# Review of nanobody mutations against a Sec20 family protein

Target, a Sec20 family protein from Mesangiospermae: MDGVTQAVENLKKEWGQAVSQLDENITAIESCGKTGKGTEEANYLPRLNGSAQDALQLLKSLQFQLDLLAQQLPTFDEVQSGQATLKSWDEQYKKLRISLRNANL

Starting nanobody, numbered sequentially along its chain: QVQLQESGGGLVQPGGSLRLSCAASGLTSSISVMSWYRQAPGKERELVATTFLQFDATQYADSVKGRFTISRDNAKNTVSLQMNSLKPEDTAVYYCNLDTVRSLRLYDYWGQGTQVTVSS

Structure prediction before any mutation:
């Protein structure tokens, strides 16, 4: 496995971890909104939103990095697969941004 | 902490050449992307060239392809931008940028900028 292919696999792993973290943050923010009774939970919201924003920034950076690396993959089929992954990541990113906004309403 | 220092800017005639350098200190072992951006007065900052520090993966803005070359020296944590066939529209402040990921967090560092002026 060459260095570019290995880096792409690392990016995919990091993407999954960042999405998982963002999903957890969104779920936690939603829970705070539903209970509304715990002042300790309400005091946690700025931290949860900060972590969620950090994950969104990371996702954007991973998209940028994949766009760079995918073009350097050794075969046409791998380049095409990388482009399809980028499109999928863009759709997922948009849905997560909307979910975060809705969790805070 | 990570610090970036640009050098090599200046005044040059159209068609001339300049070589910019960006020295990084305080780097971690994480995968890092170093980029050159530029900003002309009254315009938005735009990406010019980018490279991974760990891989031969580079990209250029369409407006500079064939004229600019980004290169790296990992032993000195230095990235250079060779700018050839310079045009008046290349006039801008050029910034070095480093993006790195550590513990699922993006760290984004910028240099102070170096002025490039191409005048007829």
């Amino acid at each position: 496995m060459d260095g570019v292919t290995q880096a792409v696999e690392n990016l995919k792993k990091e993407w999954g971890q960042a999405v998982s973290q963002l999903d957890e943050n969104i779920t936690a923010i939603e829970s705070c909104g539903k209970t509304g009774k715990g002042t300790e939970e309400a005091n946690y919201l700025p931290r949860l939103n900060g972590s969620a924003q950090d994950a969104l920034q990371l996702l954007k950076s991973l998209q940028f990095q994949l766009d760079l690396l995918a073009q350097q993959l050794p075969t046409f089929d791998e380049v095409q697969s990388g482009q399809a992954t980028l499109k999928s990541w863009d759709e997922q990113y948009k849905k997560l941004r909307i979910s975060l906004r809705n969790a805070n309403l | 902490q990570v610090q970036l220092q640009e050098s090599g800017g200046g005044l040059v005639q159209p068609g001339g050449s300049l070589r910019l350098s960006c020295a990084a200190s305080g780097l971690t072992s994480s995968i890092s992307v170093m980029s050159w951006y530029r900003q002309a007065p009254g315009k938005e900052r735009e990406l010019v060239a980018t490279t991974f520090l760990q891989f031969d993966a580079t990209q250029y803005a369409d407006s500079v392809k064939g004229r600019f070359t980004i290169s790296r020296d990992n032993a000195k944590n230095t990235v250079s931008l060779q700018m050839n066939s310079l045009k008046p529209e290349d006039t801008a402040v050029y910034y070095c940028n480093l993006d790195t990921v550590r513990s699922l967090r993006l760290y984004d560092y910028w240099g102070q900028g170096t002025q490039v002026t191409v005048s007829s």

All structures and outcomes here were computed predictions, and none was confirmed by experiment.

## Isoleucine for Phe55, glutamate for Leu106

The first design put isoleucine in place of the binder's Phe55, which had rested against target Gly3 and Ala7, and glutamate in place of Leu106, which had touched target Ser61. With both mutations, predicted affinity fell below that of the starting baseline. No reliable pose emerged, and neither mutation could be blamed alone.

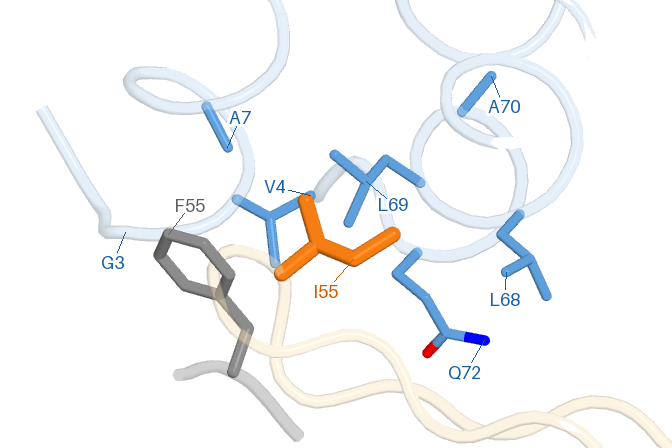
Isoleucine (orange) in place of Phe55 (gray), overlaid on the earlier pose near target residues (blue) including Gly3, Ala7 and Leu69. Only one of the repeated predictions is pictured each time, with dashes for its possible hydrogen bonds; the description keeps to bonds found in a majority of the models.

## Phenylalanine for Thr50

This design carried phenylalanine in place of Thr50, a CDR2 residue that had leaned on target Leu68. In this variant, modelled binding was far weaker than in the baseline. The binder could not be placed with confidence, perhaps because the position tolerated little departure from a small polar side chain.

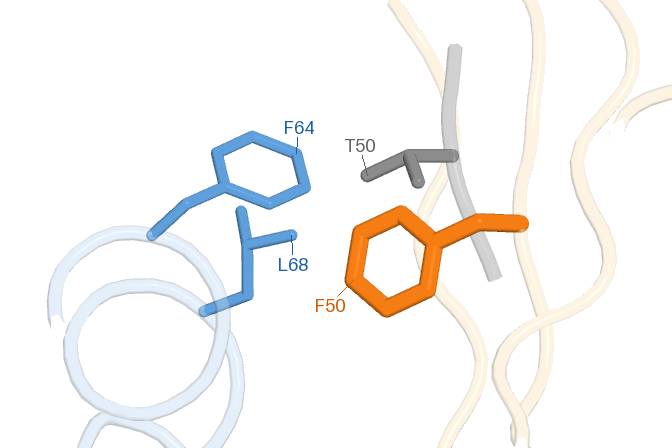
Phenylalanine in place of Thr50, with target Phe64 and Leu68.

## Lysine for Thr50, glutamate for Thr58

Lysine went in place of Thr50, beside target Leu68, and glutamate in place of Thr58, which had only grazed target Leu68 and Gln72. With this pair, predicted binding got much worse. The pose was uncertain, but charges near a hydrophobic patch may have been costly to strip of water.

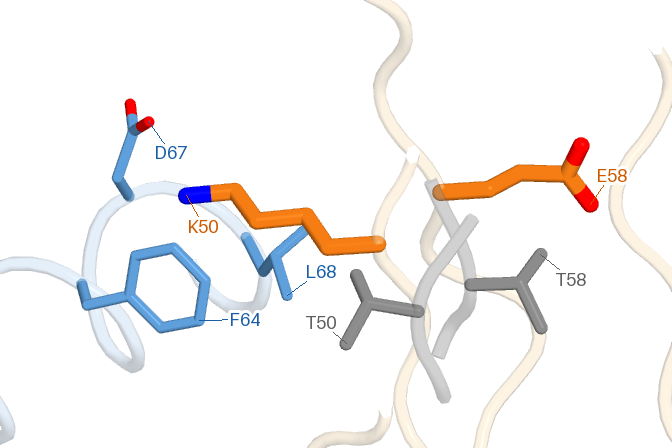
Lysine and glutamate in place of Thr50 and Thr58, with target Phe64, Asp67 and Leu68.

## Glycine for Phe55, tyrosine for Arg105

The binder received glycine in place of Phe55, its contact with target Gly3 and Ala7, and tyrosine in place of Arg105, which had formed a salt bridge from CDR3 to target Asp54. In sum, the prediction was a large setback. No dependable contacts could be read; losing the ring, the charge pair or both could have been responsible.

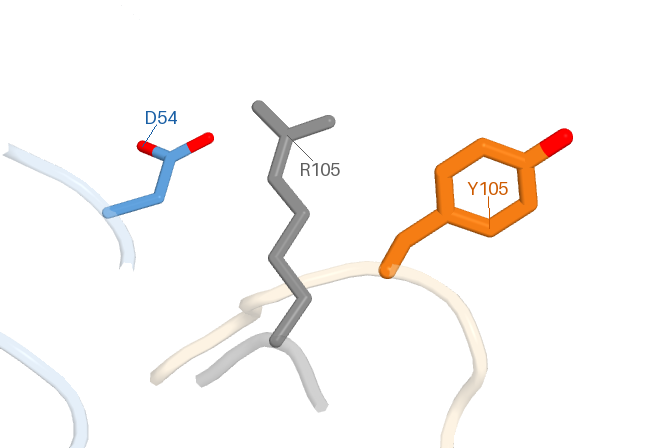
Tyrosine in place of Arg105, overlaid on the earlier pose beside target Asp54.

## Isoleucine for Thr50, glutamate for Leu106

Isoleucine in place of Thr50 accompanied glutamate in place of Leu106, altering the residues against target Leu68 and Ser61, respectively. When the binder carried both, its expected affinity fell sharply. The complex was unresolved. Glu106 had now appeared in two losses, suggesting that an acid suited this site poorly, though it was never tested alone.

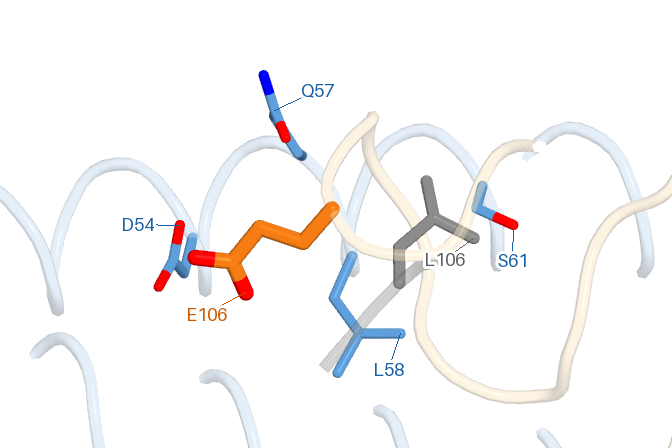
Glutamate in place of Leu106, overlaid on the earlier pose near target Asp54, Gln57, Leu58 and Ser61.

## Tyrosine for Phe52, methionine for Gln59

In CDR2, tyrosine went in place of Phe52, which had nestled against target Gln65, Leu68 and Leu69, and methionine in place of Gln59, another neighbour of Leu68. Computed binding in this variant was weaker than in the baseline. Tyrosine's hydroxyl may have been unwelcome beside the leucines, but an uncertain pose and the second mutation left that open.

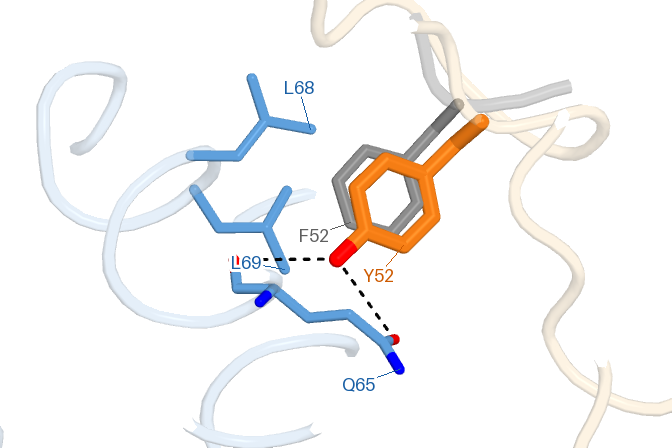
Tyrosine in place of Phe52, with target Gln65, Leu68 and Leu69.

## Threonine for Ile31, tryptophan for Phe52

This design had threonine in place of Ile31, a CDR1 residue brushing target Asn10 and Gln65, and tryptophan in place of Phe52, over target Gln65, Leu68 and Leu69. Here, predicted binding got far worse. No trustworthy pose remained. The larger ring may have crowded the target helix, although the more polar residue at 31 could also have contributed.

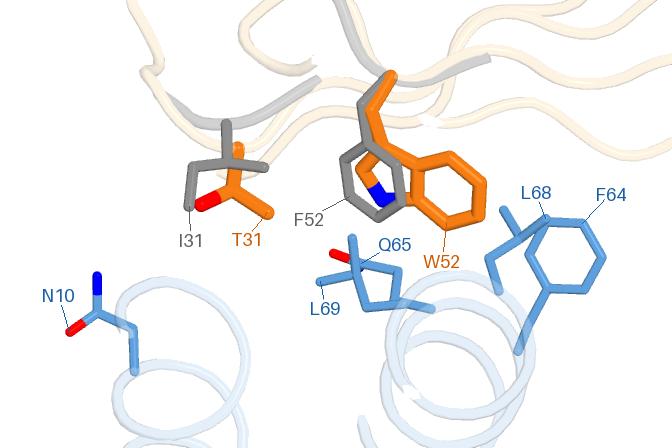
Tryptophan and threonine in place of Phe52 and Ile31, overlaid on the earlier pose near target Asn10, Gln65, Leu68 and Leu69.

## Valine for Thr50, glycine for Phe55

Valine in place of Thr50, next to target Leu68, was combined with glycine in place of Phe55, next to target Gly3 and Ala7. The computed result was a major setback, with no settled pose. Valine is about threonine's size, so the missing hydroxyl, the missing ring or a looser CDR2 seemed likelier causes than crowding.

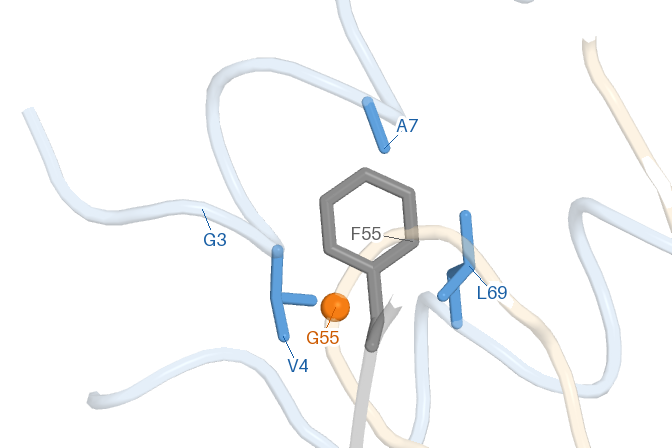
Glycine in place of Phe55, overlaid on the earlier pose near target Gly3, Val4, Ala7 and Leu69.

## Tyrosine for Phe52, phenylalanine for Leu106

Tyrosine again went in place of Phe52, against target Gln65, Leu68 and Leu69, now with phenylalanine in place of Leu106, against target Ser61. With these mutations, predicted affinity dropped steeply. The new contacts were unreliable, but both side chains had grown, and either site may have lacked room.

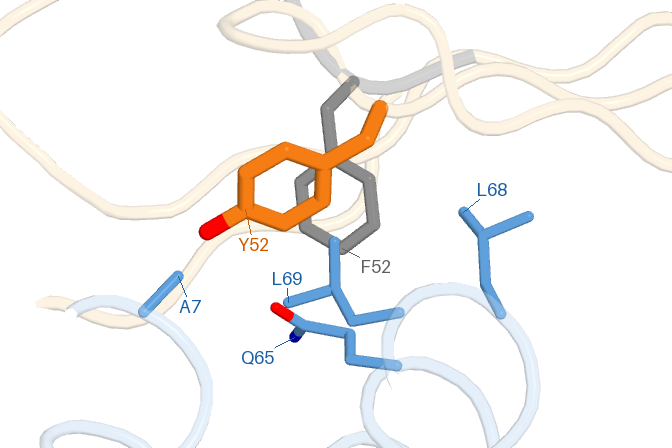
Tyrosine in place of Phe52, with target Ala7, Gln65, Leu68 and Leu69.

## Isoleucine for Thr50

Isoleucine in place of Thr50, the neighbour of target Leu68, was next tested alone. Modelled binding was much weaker than in the baseline, and the binder found no convincing position. Aromatic, charged and aliphatic replacements had all appeared in large losses, suggesting that threonine's compact shape and hydroxyl both mattered. The starting sequence remained the baseline.

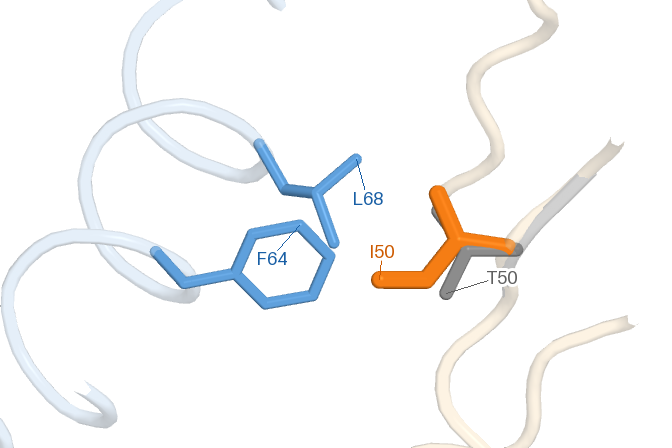
Isoleucine in place of Thr50, overlaid on the earlier pose near target Phe64 and Leu68.

## Methionine for Val33

In CDR1, methionine went in place of Val33, which had touched target Gln65. With this mutation, predicted binding got better, and the design became the baseline.

Met33 reached target Phe64 as well as Gln65, and binder Phe55 gained target Val4 and Leu69. Meanwhile, binder Leu47 left target Phe64, and binder Thr50 left target Leu68. The longer, flexible side chain probably offered the Phe64 ring a nonpolar partner and shifted how the binder sat.

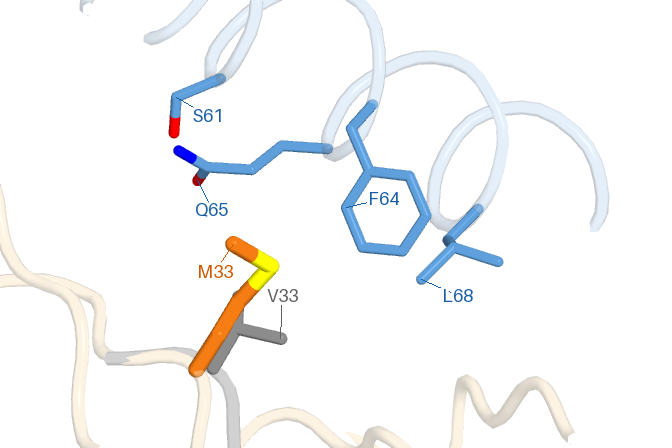
Methionine in place of Val33, with target Ser61, Phe64, Gln65 and Leu68.

## Isoleucine for Thr28, leucine for Phe52

Isoleucine went in place of Thr28, a CDR1 residue without a lasting target contact, and leucine in place of Phe52, against target Gln65, Leu68 and Leu69. Overall, the prediction was a large improvement, and both mutations were carried forward.

Leu52 kept the same partners, while Ile28 still made no consistent contact. Binder Ile31 now pressed against target Asn10, Leu11 and Glu14, though binder Phe55 lost target Ala7. A smaller hydrophobic residue at 52 may have let CDR1 settle closer, consistent with the losses involving larger rings, but its effect was not separated from that of Ile28.

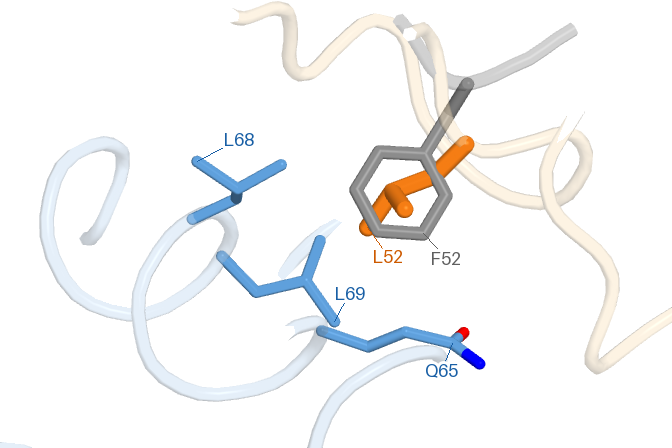
Leucine in place of Phe52, with target Gln65, Leu68 and Leu69.

## Valine for Met33, glycine for Leu52

Valine returned in place of Met33, which had touched target Phe64 and Gln65, with glycine in place of Leu52, which had covered target Gln65, Leu68 and Leu69. When the binder carried both, expected affinity fell far below the baseline. No reliable pose survived. Removing the side chain at 52 plausibly left the target leucines uncovered, although valine's share was unknown.

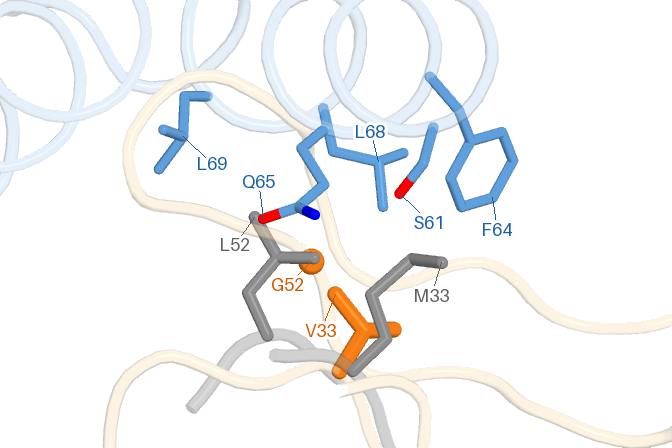
Valine and glycine in place of Met33 and Leu52, overlaid on the earlier pose near target Phe64, Gln65, Leu68 and Leu69.

## Glycine for Gln59

This design had glycine in place of Gln59, which by now lay against target Phe64 and Leu68. Predicted binding was about as strong as in the baseline, and the mutation was not kept. Gly59 only skimmed Leu68, and binder Gln54 lost its hydrogen bond to the backbone of target Ala7, so these interactions apparently contributed little on balance.

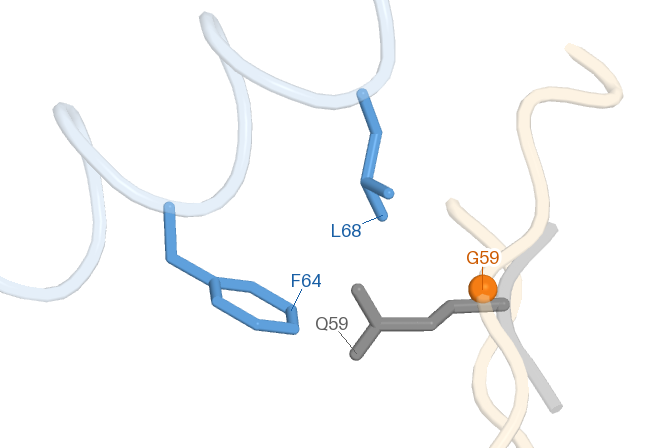
Glycine in place of Gln59, with target Phe64 and Leu68.

## Valine for Met33, alanine for Val101

Valine in place of Met33, beside target Phe64 and Gln65, was paired with alanine in place of Val101, a CDR3 residue that had rested on target Leu58. For this pair, modelled binding got better, and both mutations entered the baseline.

Val33 retained both partners, while Ala101 only brushed target Glu14 and Leu58. Binder Leu106 gained target Leu58, perhaps using room that alanine freed. The hydrogen bond from binder Gln54 to the target Ala7 backbone disappeared, as did the contacts of binder Gln59 and Leu104 with target Phe64 and Ala18, respectively. Methionine's reach seemed unnecessary in this setting, but neither mutation could take sole credit.

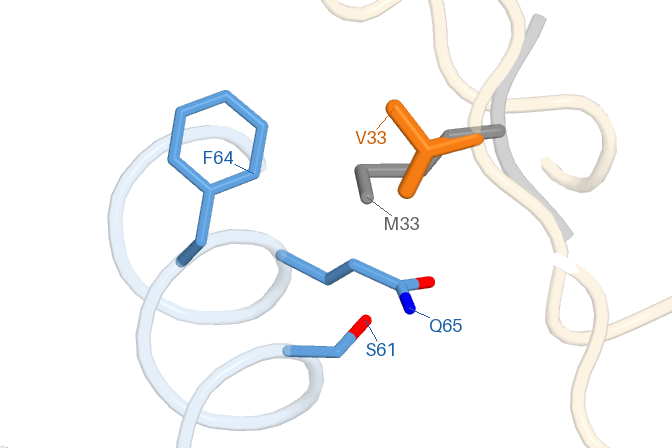
Valine in place of Met33, with target Ser61, Phe64 and Gln65.

## Asparagine for Ile31, methionine for Leu104

Asparagine went in place of Ile31, which had lain against target Leu11 and Glu14, and methionine in place of Leu104, which had met target Gln17 and Gln21. The predicted outcome was a severe setback, and the baseline stood. The pose was uncertain. A polar amide was probably a poor partner for Leu11, though methionine's flexibility may also have carried a cost.

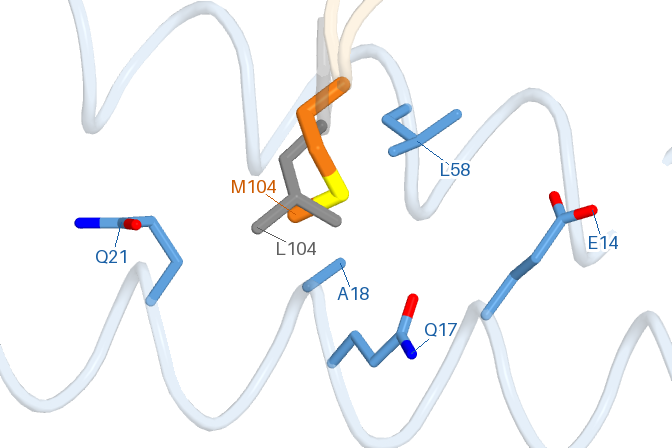
Methionine in place of Leu104, with target Glu14, Gln17, Ala18, Gln21 and Leu58.

## The final design and what the predictions favored

The best design overall: QVQLQESGGGLVQPGGSLRLSCAASGLISSISVMSWYRQAPGKERELVATTLLQFDATQYADSVKGRFTISRDNAKNTVSLQMNSLKPEDTAVYYCNLDTARSLRLYDYWGQGTQVTVSS

It carried isoleucine in place of Thr28, leucine in place of Phe52 and alanine in place of Val101, with Val33 restored. Its interface was confidently modelled, and its predicted binding was far better than at the start.

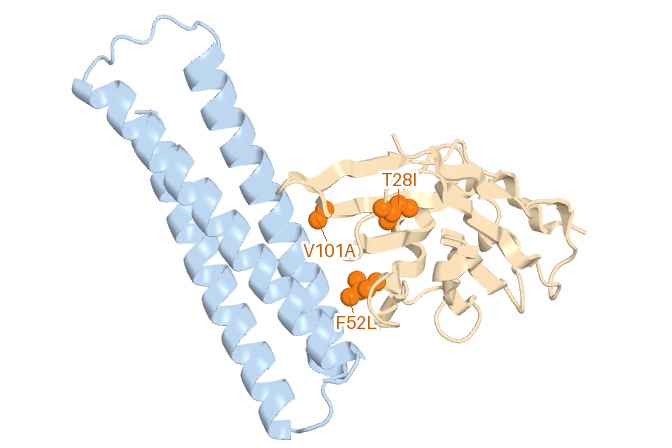
The final complex, with the target pale blue, the binder pale orange and the side chains that differ from the start as orange spheres.

The predictions favored modestly sized hydrophobic side chains against the target's helices. Binder Leu52 covered target Gln65, Leu68 and Leu69, while valine or methionine at 33, depending on the surrounding sequence, met target Phe64 and Gln65. Small, polar Thr50 sat against that same Phe64. Binder Ile31 supplied an aliphatic contact with target Leu11 and Glu14, and binder Phe55 spread its ring across target Gly3, Val4, Leu69 and Gln72.

In CDR3, the favored arrangement had a small residue at 101, Leu104 against target Gln17 and Gln21, and Leu106 against target Leu58 and Ser61. Polar links came from binder Arg105, salt-bridged to target Asp54, and from Gln54 in CDR2, hydrogen-bonded to target Asn10. The side chain of binder Gln59 appeared dispensable.

The predictions argued most directly against replacing the binder's Thr50. On the evidence of paired mutations only, they also disfavored larger rings or glycine at 52, polar residues at 31, methionine at 104, glutamate or phenylalanine at 106, and giving up Phe55 or Arg105.